Designing an antibody Fv against ThiS, one mutant at a time

The target is ThiS, a protein of thiamine biosynthesis, from Bacteroidales; the sequence may be a single domain of it.

Target: MKVQVNNKEVEMTPASTLTQLAAQLELPVQGIAIAVNNKMIPRSEWEKFALQENDNLVVIKAACGG
Starting antibody: VH: QVQLQESGPGLVKPSETLSLTCTVSGGSISSGNYIWGWIRQPPGKGLEWIGSIIVGAITSYNPSLKSRVTISVDTSKNQFSLKMNSMTAADTAVYYCARLDLLNDPSNPNRLFLAFAYWGQGTLVTVSS VL: QSALTQPPSVSGAPGQRVAISCTGSSAIVGAGYYMHWYQQLPRTAPKLLIYGNSNRPSGVPDRFSGSQSGTSASLVITGLQPEDEADYFCQSDKLSRINAVFGTGTKVTVL

Structures and outcomes alike are computed, not measured: each mutation is judged by comparing how a structure prediction model scores the interface. VH and VL are each numbered sequentially.

1. What happens when VH Ile58→Val and VH Ser60→Lys enter the starting design together? Both sit in CDR-H2. Ile58 packs on target Gly31, Ile32, Ile60 and Lys61, while Ser60 packs on Ala62 and its side chain hydrogen-bonds to the backbone of Ala63.
Result: The mutant underperforms by a wide margin in silico, so the starting design remains the incumbent. The model gives no trustworthy pose, hence no contacts to read. Valine fills less space than isoleucine, and lysine brings a positive charge near target Lys61; either may hurt.

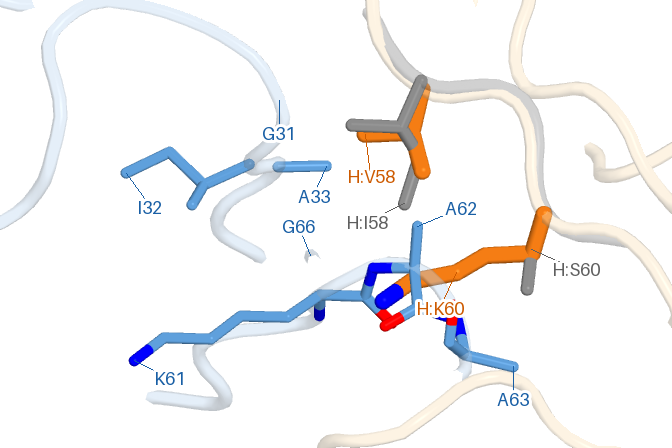
VH Ile58→Val and Ser60→Lys laid onto the earlier pose, near target Gly31, Ile32, Lys61 and Ala62, with old side chains gray, new ones orange and target residues blue. Here and below, any dashes link polar atoms that lie close in one sampled model; the text counts only contacts that most of the models share.

2. Can smaller side chains serve at VH Ser60→Gly and VL Ile98→Ala? Ser60 makes the contacts just described. Ile98, in CDR-L3, packs on target Ile60 and shares backbone hydrogen bonds with Lys61 and Ala63.
Result: This mutant underperforms in silico, and the incumbent stays. Gly60 only grazes Ala63, and Ala98 keeps just the backbone bond with Lys61. Packing by VH Asn33 on Lys39 and by VH Ile35 on Met40 also disappears. Both replacements remove side-chain surface, a likely cost, though their shares cannot be separated.

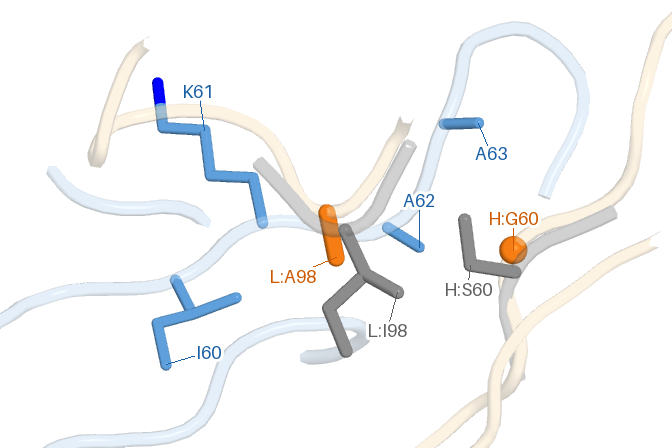
VL Ile98→Ala and VH Ser60→Gly near target Ile60, Lys61, Ala62 and Ala63.

3. How does the interface take more polar groups, through VH Thr59→Asp and VL Ile98→Thr? Thr59, in CDR-H2, merely brushes target Ala62; Ile98 has the packing and backbone bonds described above.
Result: The incumbent holds, since the mutant underperforms in silico. Asp59 touches Ala62 as lightly as threonine did. Thr98 has only slight contact with Ile60, Lys61 and Ala63, and VH Ile58 and VL Arg97 no longer pack on Lys61. Threonine is smaller and more polar than isoleucine, which may suit Ile60 poorly.

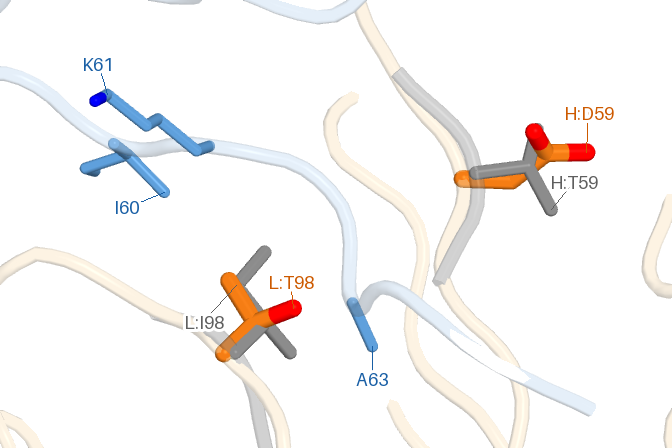
VL Ile98→Thr and VH Thr59→Asp near target Ile60, Lys61 and Ala63.

4. Would a greasy residue at VH Asn33→Leu and a reversed charge at VL Arg97→Asp suit the target? Asn33, in CDR-H1, packs on Lys39 and hydrogen-bonds through its side chain to the backbone of Met40. Arg97, in CDR-L3, packs on Lys61, Ala62 and Ala63 and bonds to the backbone of Ala62, although its positive charge lies close to that of Lys61.
Result: By a wide margin, the mutant underperforms in silico; the incumbent is unchanged. No reliable pose emerges. Leucine cannot replace asparagine's side-chain hydrogen bond, a plausible loss. Aspartate should relieve the like charges, yet brings no visible rescue.

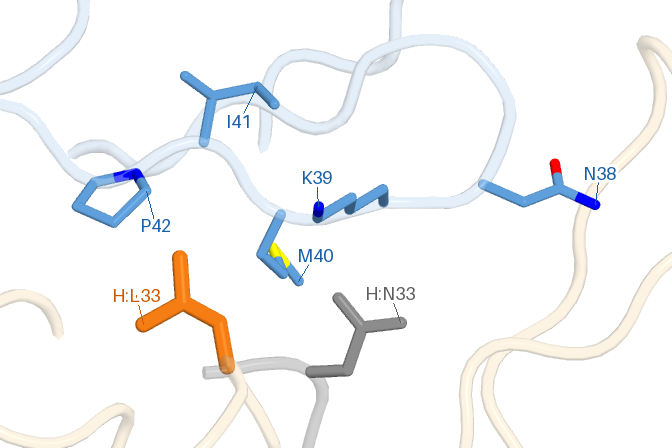
VH Asn33→Leu laid onto the earlier pose, near target Asn38, Lys39 and Met40.

5. What if two greasy VH side chains shrink, with Ile58→Val and Leu102→Ala? Ile58 packs on target Gly31, Ile32, Ile60 and Lys61; Leu102, in CDR-H3, packs on Asn38.
Result: Again the pose cannot be trusted, and the mutant underperforms by a wide margin in silico. The incumbent stays. Lost apolar bulk is the likely common thread, but the pair does not show which position matters more.

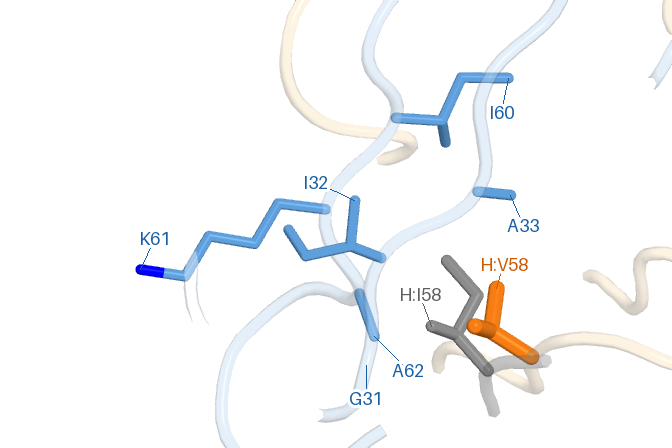
VH Ile58→Val near target Gly31, Ile32, Ile60 and Lys61.

6. What do a smaller polar residue at VH Asn33→Ser and a long, charged one at VH Asn110→Arg do? Asn33 packs on Lys39 and bonds to the backbone of Met40. Asn110, in CDR-H3, packs on target Asn56 and forms a hydrogen bond to it through its own backbone.
Result: The mutant outperforms the incumbent in silico and takes its place. Ser33 now hydrogen-bonds to the backbone of Asn38, Lys39 and Met40. Arg110 keeps the backbone bond to Asn56, adds one to Gln4, and uses its side chain to bond Gln4 and the backbone of Asn54. Arginine's reach and polarity probably suit this polar patch, but the gain belongs to the pair.

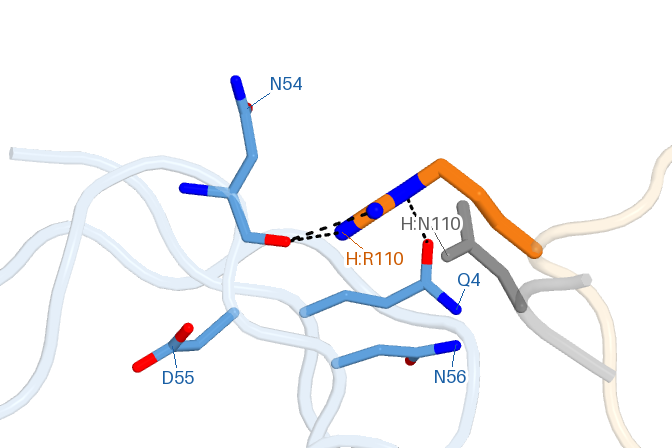
VH Asn110→Arg near target Gln4, Asn54, Asp55 and Asn56.

7. Is there room for change at VH Tyr61→Gln and VL Leu95→Phe? Tyr61, in CDR-H2, lightly touches target Ala63. Leu95, in CDR-L3, packs on Asn6 and Val58.
Result: In silico the mutant underperforms, leaving the incumbent in place. Gln61 grazes Ala63 and Cys64, and Phe95 still packs on Asn6 and Val58. Elsewhere, backbone bonds from VH Arg110 to Gln4 and from VH Leu112 to Asn7 vanish, while other VH contacts appear. Phenylalanine's extra bulk may disturb its surroundings, but the contacts do not settle it.

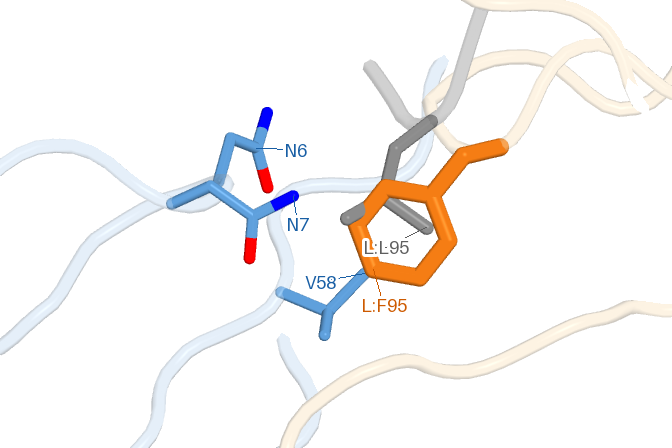
VL Leu95→Phe near target Asn6, Asn7 and Val58.

8. How are a charge at VH Ile54→Lys and a large aromatic at VL Asn99→Trp received? Ile54, in CDR-H2, packs on target Met40 and Ile60; Asn99, in CDR-L3, packs on Ala63.
Result: Badly, according to the model: the mutant underperforms by a wide margin in silico, with no dependable pose, and the incumbent stays. Placing lysine's charge against apolar Met40 and Ile60 is a likely fault, though tryptophan's bulk could also contribute.

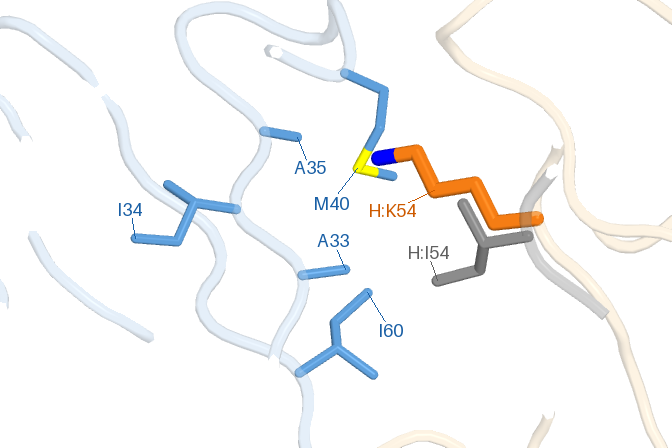
VH Ile54→Lys laid onto the earlier pose, near target Ala33, Met40 and Ile60.

9. Does the interface accept acids in place of two arginines, VH Arg110→Asp and VL Arg97→Asp? Arg110 holds the Gln4, Asn54 and Asn56 contacts gained in trial 6; Arg97 now packs on target Ala63.
Result: The mutant underperforms in silico and the incumbent is kept. The binder settles into a different pose, where Asp110 barely meets Gln30 and Asp97 has no steady contact. Aspartate is shorter than arginine and opposite in charge, so it probably cannot replace Arg110's contacts.

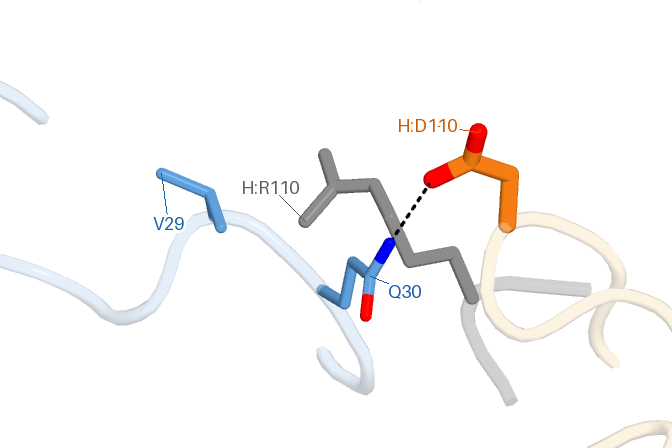
VH Arg110→Asp with the old binder laid onto the new pose, near target Val29 and Gln30.

10. Can tyrosine stand in for aliphatic residues at VH Leu102→Tyr and VL Ile98→Tyr? Leu102 packs on target Val58. Ile98 packs on Ile60 and shares a backbone hydrogen bond with Lys61.
Result: No change of incumbent follows, as the mutant underperforms in silico. Tyr102 reaches more of the target, packing on Ala35, Asn38 and Val58, but Tyr98 keeps only the backbone bond. VH Arg110 also loses its bonds to Gln4 and to the backbone of Asn54. The bulky rings may displace better contacts nearby.

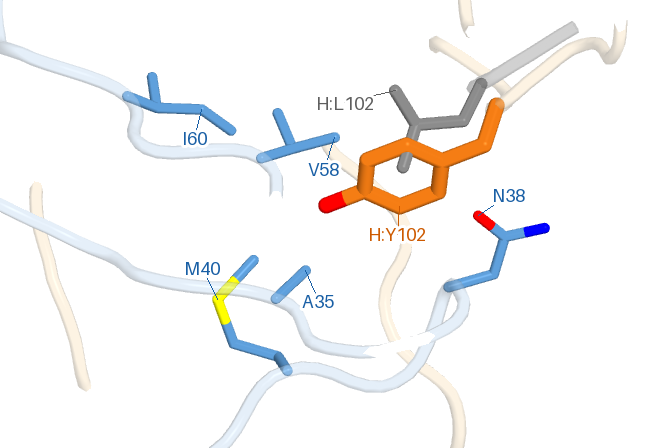
VH Leu102→Tyr near target Ala35, Asn38, Met40 and Val58.

11. What does an acid at VH Ser60→Asp do, alongside the conservative VH Arg111→Lys? Ser60 packs on target Ala62 and its side chain bonds to the backbone of Ala63. Arg111, in CDR-H3, only skims Gln4 and Asn7.
Result: The mutant outperforms in silico and becomes the incumbent. Asp60 preserves the bond and packs on both Ala62 and Ala63; Lys111 touches what arginine did. Contacts from VH Trp49 and VL Asn99 to Ala63 are lost, as is VL Ile98's backbone bond with Lys61. Aspartate's fuller packing may help, but the pair is not separated.

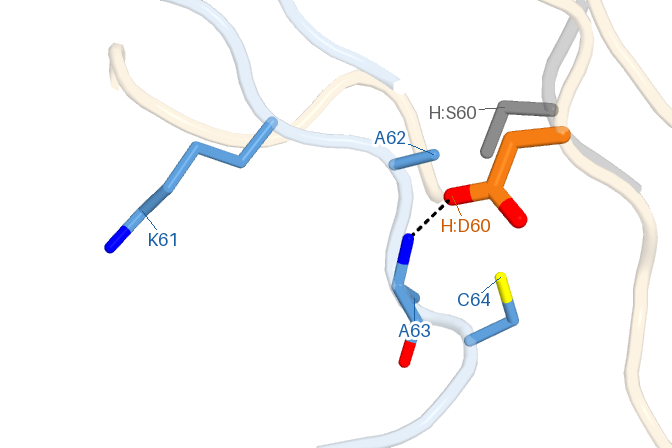
VH Ser60→Asp near target Lys61, Ala62, Ala63 and Cys64.

12. Would a longer acid at VH Asp60→Glu and an aromatic at VH Arg110→Tyr do as well? Asp60 packs on target Ala62 and Ala63 and bonds to the backbone of Ala63. Arg110 packs on Asn54 and bonds to Gln4, Asn56 and the backbone of Asn54.
Result: The mutant underperforms in silico, so the incumbent remains. Glu60 retains all of aspartate's contacts. Tyr110 packs on Gln4, Asn54 and Asn56 but keeps only the backbone bond to Asn56. Fewer hydrogen bonds at position 110 are the likelier weakness.

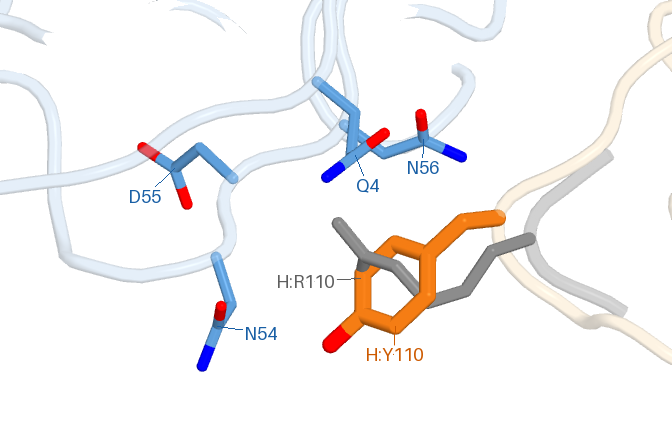
VH Arg110→Tyr near target Gln4, Asn54, Asp55 and Asn56.

13. What follows from adding grease at VL Ser96→Ile while trimming VL Arg97→Ala? Ser96, in CDR-L3, shares a backbone hydrogen bond with target Lys61; Arg97 now lightly touches Ile60 and Lys61.
Result: Here too the mutant underperforms in silico, and the incumbent stays. Ile96 keeps the backbone bond and adds packing on Asn6, while Ala97 only grazes Lys61. An apolar side chain against polar Asn6 may gain little, but the contacts do not explain the drop clearly.

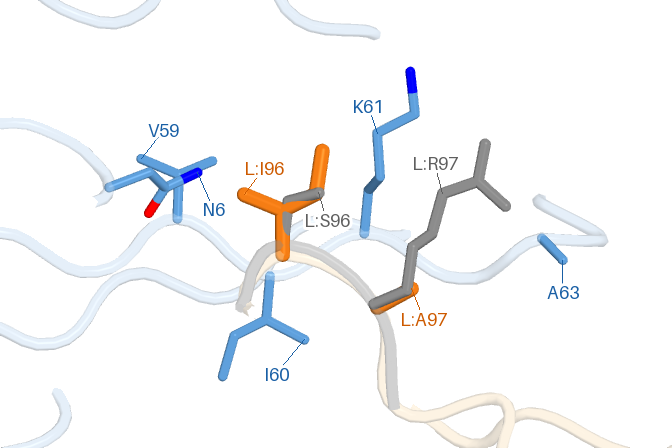
VL Ser96→Ile and Arg97→Ala near target Asn6, Ile60, Lys61 and Ala63.

14. How much does the exact shape of CDR-H2 matter, tested by VH Ile54→Leu and VH Ile58→Ala? Ile54 packs on target Ala33, Met40 and Ile60; Ile58 packs on Gly31, Ile32, Ala33, Ile60 and Ala62.
Result: The mutant underperforms by a wide margin in silico, and the incumbent is retained. Leu54 gives up Ile60, Ala58 packs only on Gly31, and VH Ser33 loses its packing on Asn38 and Met40. Alanine is simply too small to cover what isoleucine covers, a probable main cost.

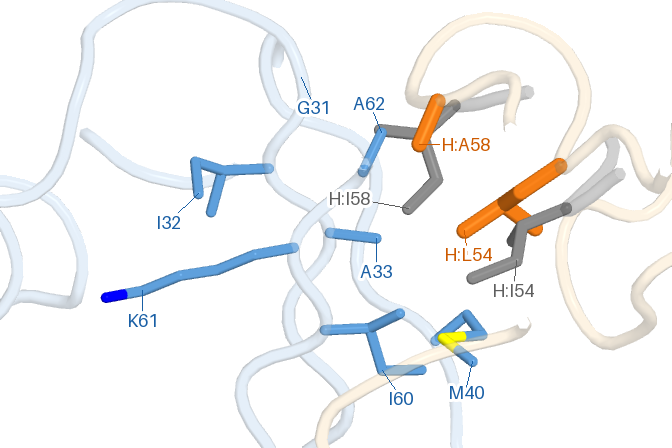
VH Ile58→Ala and Ile54→Leu near target Gly31, Ile32, Met40 and Ile60.

15. Does a flexible apolar residue at VL Ile98→Met work, paired with VL Asp93→Thr? Ile98 packs on target Ile60. Asp93, also in CDR-L3, has no steady contact with the target.
Result: In silico the mutant outperforms the incumbent and replaces it. Met98 only skims Ile60 and Thr93 still makes no steady contact, while VL Arg97 now packs on Lys61. Methionine at least stays apolar beside Ile60, but these contacts do not really account for the gain.

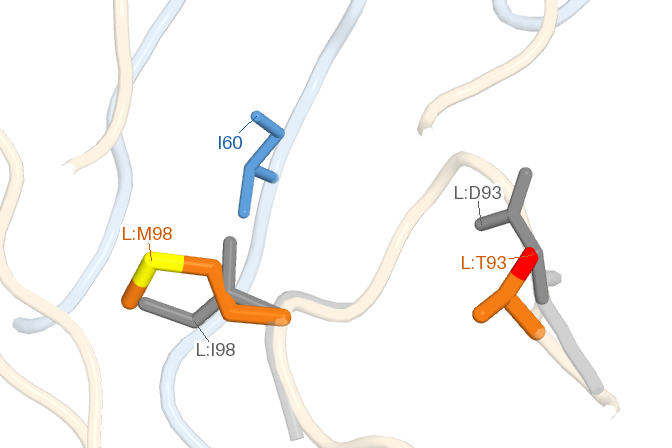
VL Ile98→Met and Asp93→Thr near target Ile60.

16. Can tyrosines add useful surface at VH Ser33→Tyr and VH Leu112→Tyr? Ser33 packs on target Lys39 and Met40; Leu112, in CDR-H3, forms a hydrogen bond to Asn7 through its backbone.
Result: The mutant underperforms by a wide margin in silico, and the incumbent stands. Tyr33 packs only on Lys39. Tyr112 packs on Asn38, Asn56 and Val58 but loses the bond to Asn7, and VH Arg110 loses its backbone bond to Gln4. Tyrosine's bulk probably upsets a closely fitted region.

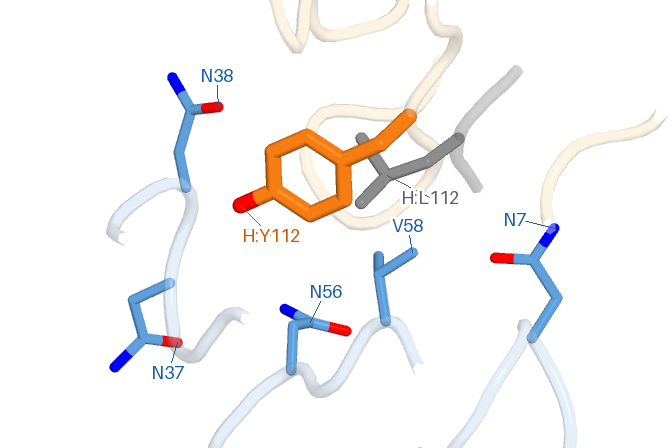
VH Leu112→Tyr near target Asn7, Asn38, Asn56 and Val58.

The overall best is the mutant from trial 15, which outperforms the starting design by a wide margin in silico. It carries VH Asn33→Ser, Ser60→Asp, Asn110→Arg and Arg111→Lys, with VL Asp93→Thr and Ile98→Met.

Final design: VH: QVQLQESGPGLVKPSETLSLTCTVSGGSISSGSYIWGWIRQPPGKGLEWIGSIIVGAITDYNPSLKSRVTISVDTSKNQFSLKMNSMTAADTAVYYCARLDLLNDPSNPRKLFLAFAYWGQGTLVTVSS VL: QSALTQPPSVSGAPGQRVAISCTGSSAIVGAGYYMHWYQQLPRTAPKLLIYGNSNRPSGVPDRFSGSQSGTSASLVITGLQPEDEADYFCQSTKLSRMNAVFGTGTKVTVL

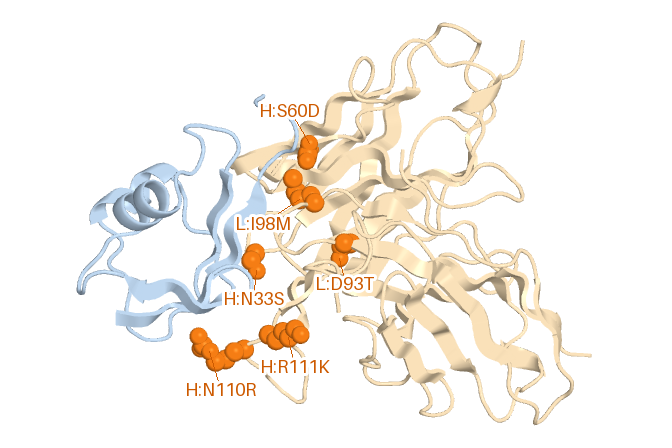
The whole final complex, with the target pale blue, the binder pale orange and the side chains that differ from the start as orange spheres.

What this target wants from a binder

The predictions favor an apolar center in CDR-H2. VH Ile58 covers target Gly31, Ile32, Ala33 and Ile60, and every mutant that trims it underperforms by a wide margin. VH Ile54, against Met40 and Ile60, also looks best left alone: mutants with lysine or leucine there fare as badly, though always with a partner mutation.

Around that center, the predictions favor compact polar groups. Serine at VH 33 suits Lys39 and Met40, while the mutants with leucine or tyrosine fail. Aspartate at VH 60 holds the backbone of Ala63; lysine and glycine appear in poorer mutants, and glutamate remains unresolved. At VH 110, arginine serves polar Gln4, Asn54 and Asn56 better than aspartate or tyrosine appears to.

In CDR-L3, VL 98 seems to want an aliphatic or similarly apolar side chain of good size, with methionine in the best design and alanine, threonine and tyrosine in weaker ones. Leucine at VL 95 packs on Asn6 and Val58, and arginine at VL 97 is worth keeping despite its like charge near Lys61. Avoid shrinking the central isoleucines, placing charge against Met40 and Ile60, or adding aromatic bulk merely to gain contacts. Because mutations come in pairs, most of these lessons are leanings rather than proofs.